Mutating a nanobody against a Mucilaginibacter lipoprotein

The target was a lipoprotein from Mucilaginibacter, possibly just one domain of it, and the binder was a nanobody (VHH). The effects below were expected from a structure prediction model, with no structure or outcome measured, so they may not reflect real binding.

Target sequence: MKTTLKPNTLFTALLVALSFAVASCKKDKNAKEAEGIIMNTGTPAADGCGWLIQMNNVMYSPDNLPASFMQDSMQVKVTYNTLTTRFSCGMIAGNGFPQIHLTNIRKK

Starting nanobody: QVQLVESGGGLVRTGGSLRLSCAASGSVFSIFLAKWYRQAPGLQREWIATIVRSRAKTYASSVEGRFTGSRENEETVYLYLNNLEPEDTAVYYCEVFNEYSLQFYWGQGTQVTVSS

The predicted pose of the binder on its target:
Amino acid sequence: MKTTLKPNTLFTALLVALSFAVASCKKDKNAKEAEGIIMNTGTPAADGCGWLIQMNNVMYSPDNLPASFMQDSMQVKVTYNTLTTRFSCGMIAGNGFPQIHLTNIRKK
Amino acid sequence: QVQLVESGGGLVRTGGSLRLSCAASGSVFSIFLAKWYRQAPGLQREWIATIVRSRAKTYASSVEGRFTGSRENEETVYLYLNNLEPEDTAVYYCEVFNEYSLQFYWGQGTQVTVSS
């Protein structure tokens, strides 16, 4: 009985509300919170892997890092979901970086 | 076992220069990214530079134009400290990300002392 999907209107309002840093009440029990450091690793053409977030001892690839947070070494607090995908980048061993989807991000 | 060792610190006069080295040894190692930090007595650790194998380099505003990082090879990075001031006195640490193990490693630090 899945009747409570709230649509695109909340998505549009979220874009407007970014300047207020308002916490979304989405009731996401699987969301994780962590402190992180934004990392500019350079473009793939320069043998980089783009924008990553270091959280503890792990590098994550966010699929939706906002442009306003694209500043190397910025300390942030994030709320995120772990994705099942990994970001494969030429020189990185294994399947690449674990991917995440940000539901909130703010400067620490 | 992987060892990460900073070296090249020492005592230098104001306006002097030093080259710090951060070298990995042991297991197969390739530095994807290196960060330099420093910690002065009684203060919090401060990020100062990031060097990526893609040759991207970024610096804290407090050292930009005076400090230059470089990646010598897969296992070694340098930080060149120029126009040193007494406020640069600190223990300098490197943190590196090994692209083979997908882990970060820290060194034990190297002391830099700048006399007036």

The site combined strand residues such as Met39, Asn40, Gln54, Met59 and Phe97 with loop residues including Thr41, Cys49, Asn57, Asp72 and Met91 to Ala93. Numbering runs sequentially along each chain, without an antibody scheme. Every design was made from, and compared with, the best one so far, which I call the reference.

As a result of F32V, in CDR1, predicted affinity was lost. The binder's Phe32 had packed against target Thr41, Cys49 and Ile92, whereas valine reached only Met91. A small branched side chain probably could not span the surface the ring had covered.

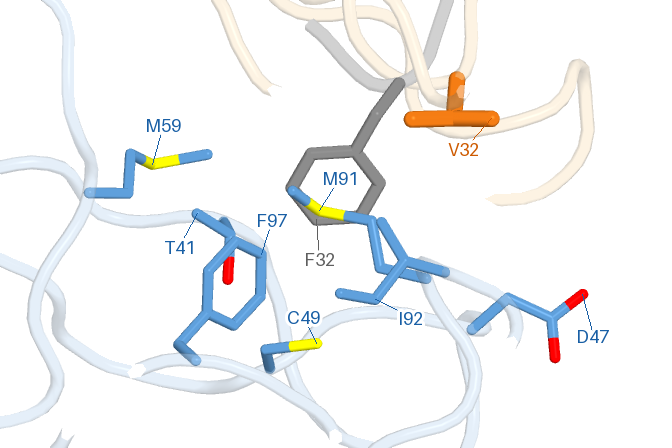
F32V near target Thr41, Cys49, Met91 and Ile92, with the old side chain gray, the new one orange and target residues blue. Throughout, dashed lines are the polar contacts of just the one model drawn; some don't hold up in repeat predictions, and the text doesn't count them.

There was reason to expect that F104R, in CDR3, made binding much weaker. The phenylalanine had rested on target Gln54, Asn57 and Met59. With arginine the model could not place the binder reliably, so I can only infer that a flexible, charged group suited this uncharged patch poorly.

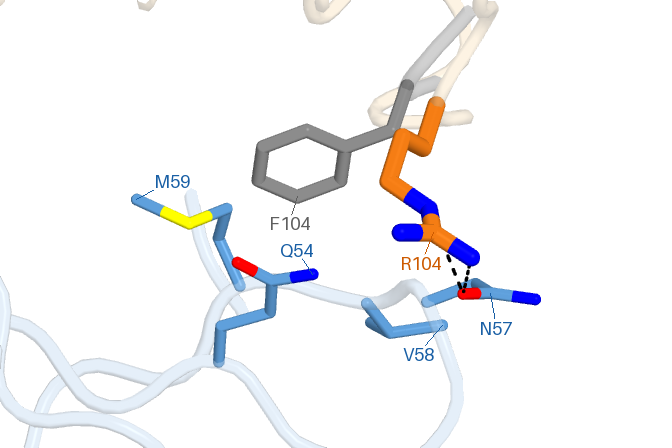
F104R with target Gln54, Asn57 and Met59.

The binder bearing V52K, in CDR2, was predicted to engage the target more tightly than the reference did. Valine had simply packed on target Thr41. Lysine kept that contact, hydrogen bonded to the backbone of Asn40 and formed a salt bridge with Asp72, which lost its bond to binder Thr58. Length and a charged tip apparently brought new polar partners within reach. In CDR3, binder Leu102 also settled on target Ile92 and Gly96, and binder Gln103 bonded to target Asn57. This became the reference.

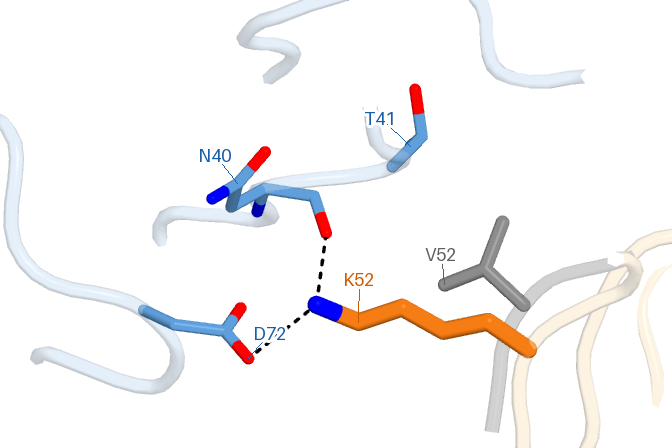
V52K with target Asn40, Thr41 and Asp72.

With L33M in CDR1, the binder's hold was expected to loosen. Leucine had lain against target Met39 and Met59; methionine kept Met39 but traded Met59 for Thr41, and binder Gln103 lost its hydrogen bond. The compact leucine may have fitted the two methionines better than a flexible chain could.

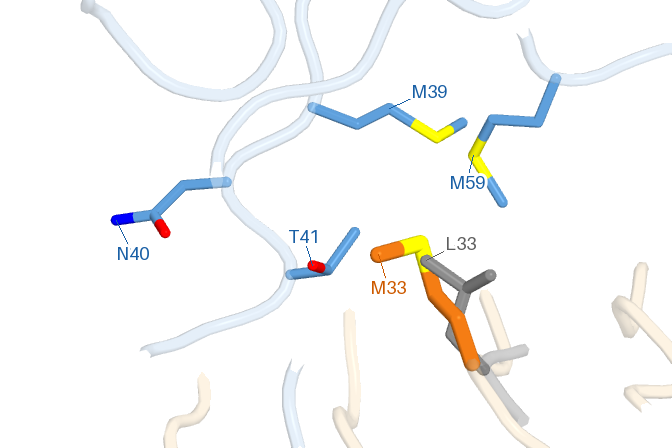
L33M with target Met39, Thr41 and Met59.

As a result of F97H/E99D, both in CDR3, computed affinity dropped sharply. Histidine still packed on target Met59 and Phe97, and aspartate, like the glutamate before it, only grazed target Met91, Ile92 and Ala93. The contacts did not explain the drop. A more polar ring on a hydrophobic patch could have been costly, but neither mutation was tested alone.

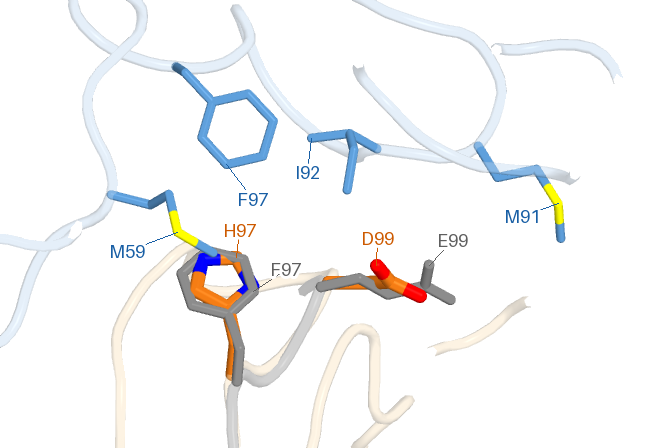
F97H/E99D with target Met59, Met91, Ile92 and Phe97.

There was reason to expect that K52R made binding neither stronger nor weaker. Arginine retained lysine's interactions with target Asn40, Thr41 and Asp72 and added packing on Asn40. Elsewhere, hydrogen bonds to target Ser73 and Asp72 appeared while others to Gln54 and Asn57 disappeared. Either long, basic side chain seemed to serve, and lysine stayed.

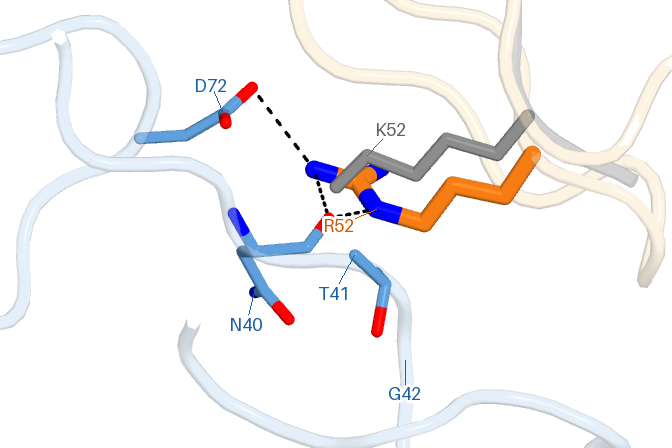
K52R with target Asn40, Thr41 and Asp72.

The binder bearing F32Y/Y100W was modelled as engaging the target about as tightly as the reference did. Binder Phe32 had by now been covering target Thr41, Gly48, Cys49, Met59 and Ile92. Tyrosine kept Thr41 and Ile92 and exchanged the other packing for hydrogen bonds to the backbones of Asp47 and Cys49. In CDR3, tryptophan packed on target Ala93, which binder Tyr100 had only brushed. The pair was tolerated, although opposing effects could have cancelled, and it was not kept.

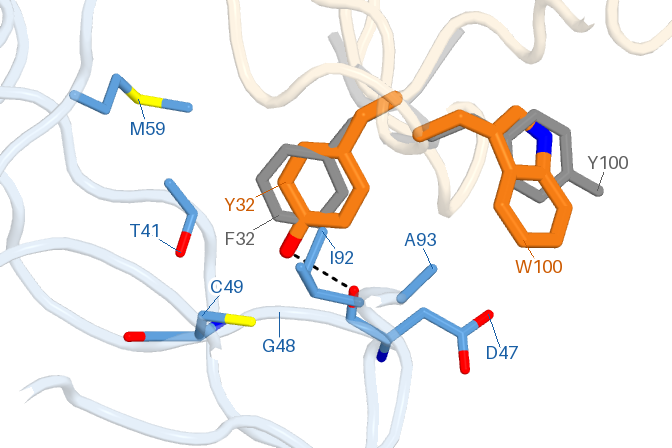
F32Y/Y100W with target Thr41, Asp47, Cys49, Ile92 and Ala93.

Given F32L, the predicted hold loosened greatly. The ring's broad contact, from target Thr41 and Cys49 across to Ile92, gave way to no dependable binding arrangement at all. Together with valine, this suggested that hydrophobicity alone was insufficient here and that a flat aromatic shape mattered.

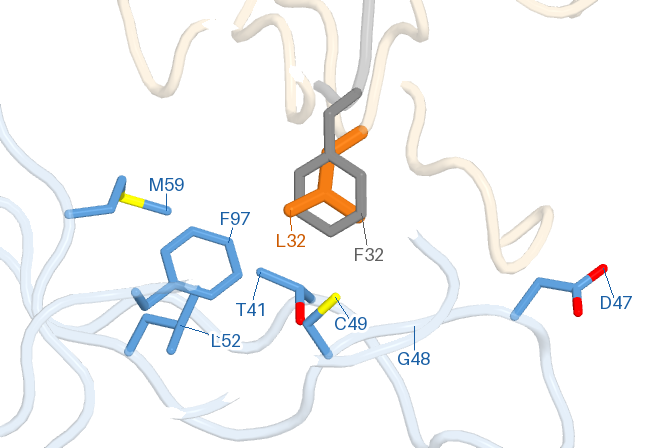
F32L with target Thr41, Gly48, Cys49 and Met59.

As a result of F97M, the binder lost predicted affinity. Methionine touched target Met59 and Phe97 just as the ring had, while binder Phe32 slipped off Met59 and binder Leu102 gained contact with target Phe97. With the same partners in place, the likely difference was the quality of packing, a rigid nonpolar ring offering a broader face.

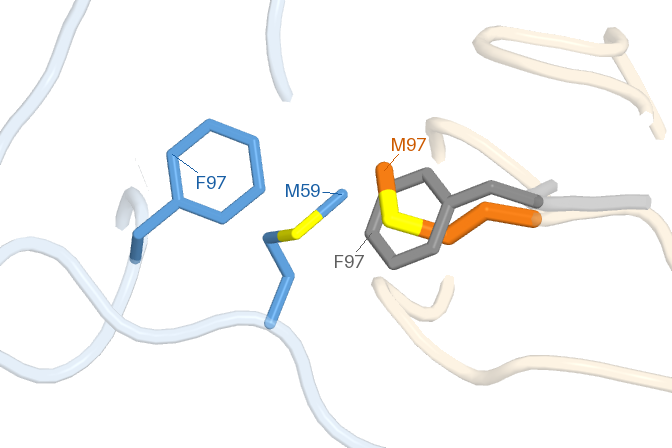
F97M with target Met59 and Phe97.

There was reason to expect that L33F made binding far weaker. Phenylalanine met the same target residues as leucine, Met39 and Met59, but its neighbours suffered. Binder Phe32 left Met59, and binder Gln103 and Phe104 both lost hydrogen bonds to target Asn57. I suspect the ring was too bulky and displaced the surrounding loops.

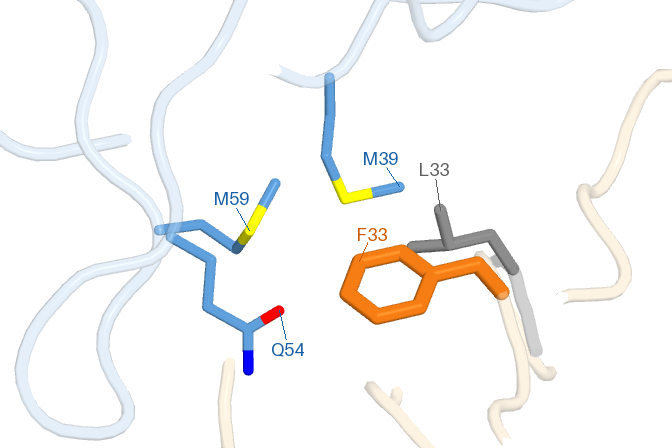
L33F with target Met39 and Met59.

The binder bearing Q103L, in CDR3, was predicted to engage the target more tightly than the reference did. Glutamine had hydrogen bonded to target Asn57, whereas leucine only skimmed Asn57 and Val58. The contacts offered no explanation, although an exposed hydrogen bond is often worth little because water competes for it. The mutation joined V52K in the reference.

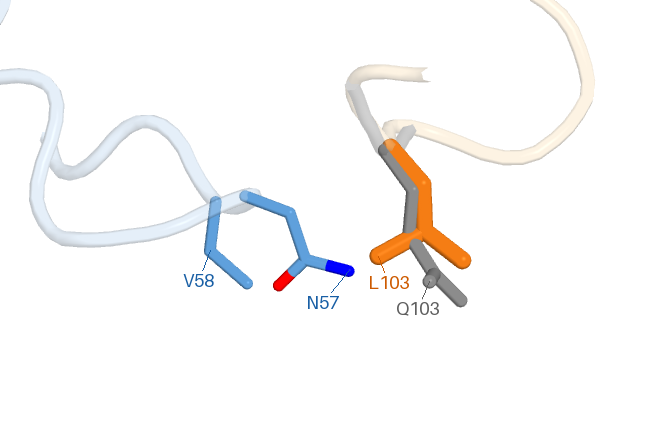
Q103L with target Asn57 and Val58.

With F104S, the hold was expected to loosen severely. Serine preserved the backbone hydrogen bond and some packing with target Asn57, but lost the ring's contacts with Gln54 and Met59. The binder's Phe97 also left the target's Phe97, and binder Glu99 lost its backbone bond to target Ala93. The large side chain thus seemed to help seat the whole of CDR3.

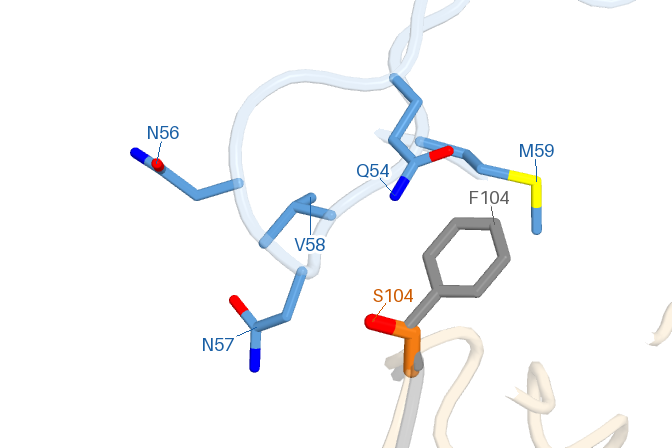
F104S with target Gln54, Asn57 and Met59.

As a result of L102W, in CDR3, modelled affinity declined. Leucine had packed on target Ile92 and Gly96; tryptophan kept Gly96 but swapped Ile92 for Phe97. Binder Glu99 moved against Ile92 and lost its backbone bond to target Ala93, so the extra bulk may have disturbed the pairing of the two loops.

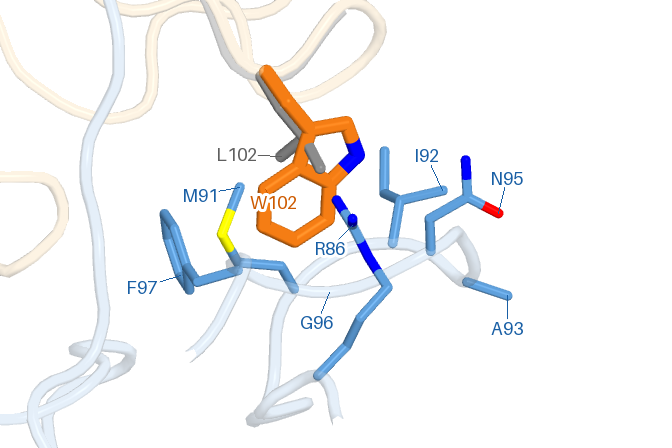
L102W with target Ile92, Ala93, Gly96 and Phe97.

There was reason to expect that L103I left binding essentially unchanged. Isoleucine packed on target Asn57, which leucine had hardly reached, and binder Tyr100 gained contact with target Ala93. This peripheral position appeared indifferent to where the side chain branched, and leucine was retained.

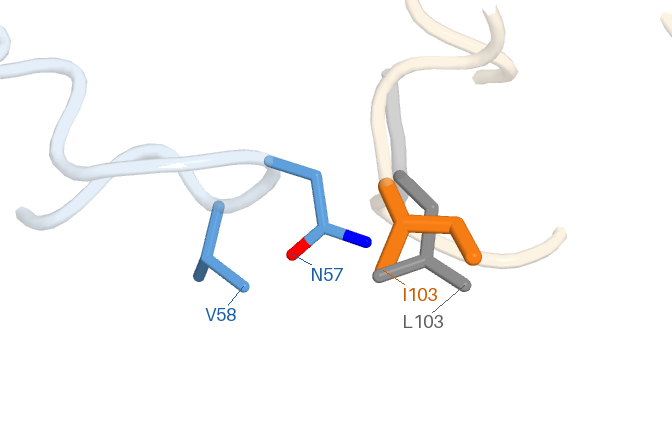
L103I with target Asn57 and Val58.

The binder bearing L103Y/F104P was predicted to engage the target far less tightly than the reference did. Binder Leu103 had made only glancing contact, while Phe104 had packed on target Gln54, Asn57 and Met59 and paired with the Asn57 backbone. No trustworthy complex emerged afterwards. Proline lacks both the aromatic ring and a backbone NH, making it the likelier cause, but tyrosine's share could not be separated.

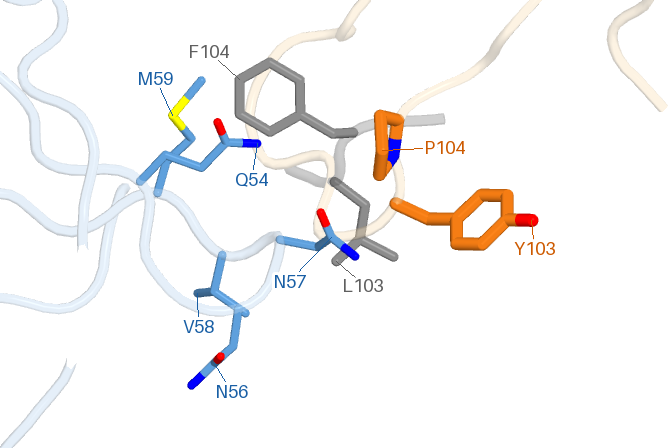
L103Y/F104P with target Gln54, Asn57, Val58 and Met59.

Provided K57A/E99V was present, the hold was expected to tighten. Binder position 57, in CDR2, had no lasting target contact as lysine or alanine. Valine at 99 kept glutamate's backbone bond to target Ala93 and added packing on Ile92, a natural partner for a nonpolar side chain. That was a plausible source of the gain, though the mutations were only tried together. Binder Lys52 lost its salt bridge to target Asp72, yet the design became the reference.

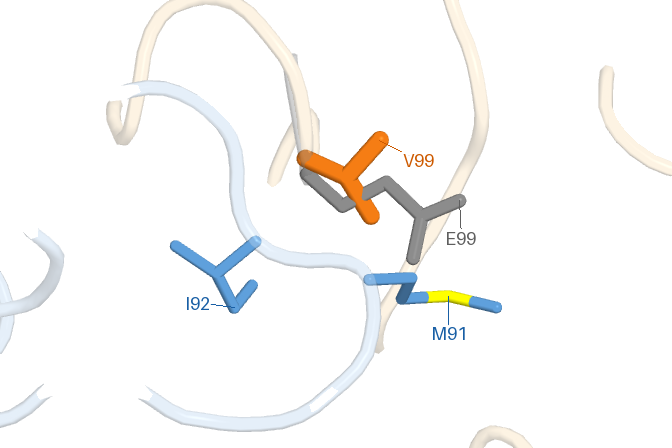
E99V with target Met91 and Ile92.

As a result of K52N, predicted affinity fell. Lysine had still been hydrogen bonding to the backbone of target Asn40, while the shorter asparagine made only marginal contact with Asn40, Thr41 and Gly42. Binder Trp47 gained contact with target Ser73 and binder Thr58 bonded to target Asp72, without compensating. Since the salt bridge was already gone, reaching the Asn40 backbone seemed valuable in itself.

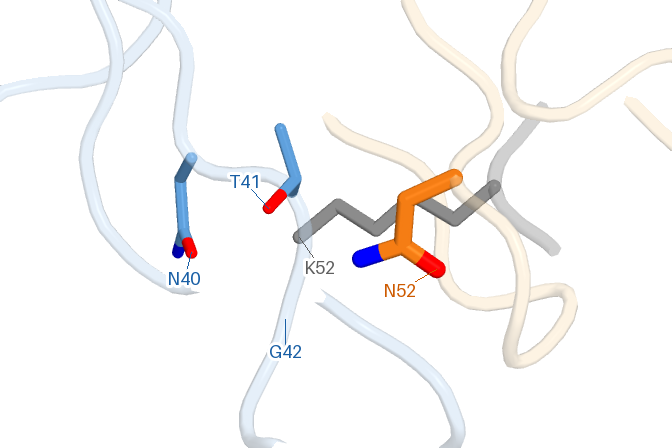
K52N with target Asn40, Thr41 and Gly42.

The best design overall carried V52K/K57A/E99V/Q103L. It was predicted to bind far better than the starting nanobody, and its interface was modelled with confidence.

Final nanobody: QVQLVESGGGLVRTGGSLRLSCAASGSVFSIFLAKWYRQAPGLQREWIATIKRSRAATYASSVEGRFTGSRENEETVYLYLNNLEPEDTAVYYCEVFNVYSLLFYWGQGTQVTVSS

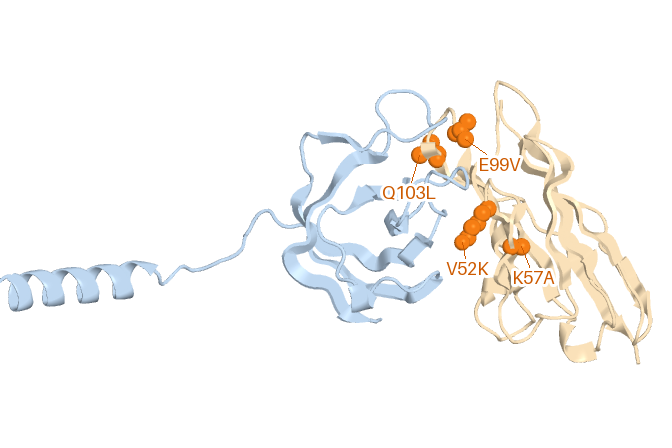
The whole final complex, with the target pale blue, the binder pale orange and side chains that differ from the start as orange spheres.

For this target, the predictions favored an aromatic core: binder Phe32 over the target's Thr41, Cys49 and Ile92, binder Phe97 on the target's Met59 and Phe97, and binder Phe104 across the target's Gln54, Asn57 and Met59. Around it they favored medium aliphatic side chains, with leucine at binder positions 33 and 102, leucine or isoleucine at 103, and probably valine at 99. Binder position 52 did best with a long basic residue reaching the target's Asn40 backbone. The final model also had binder Lys35 and Glu95 bonded to target Gln54, though neither was varied. The changes they disfavored were replacing the core rings with nonaromatic residues, adding bulk at binder positions 33 or 102, putting methionine at 33, shortening the side chain at 52, and those that disrupted CDR3's backbone bonds to target Asn57 and Ala93.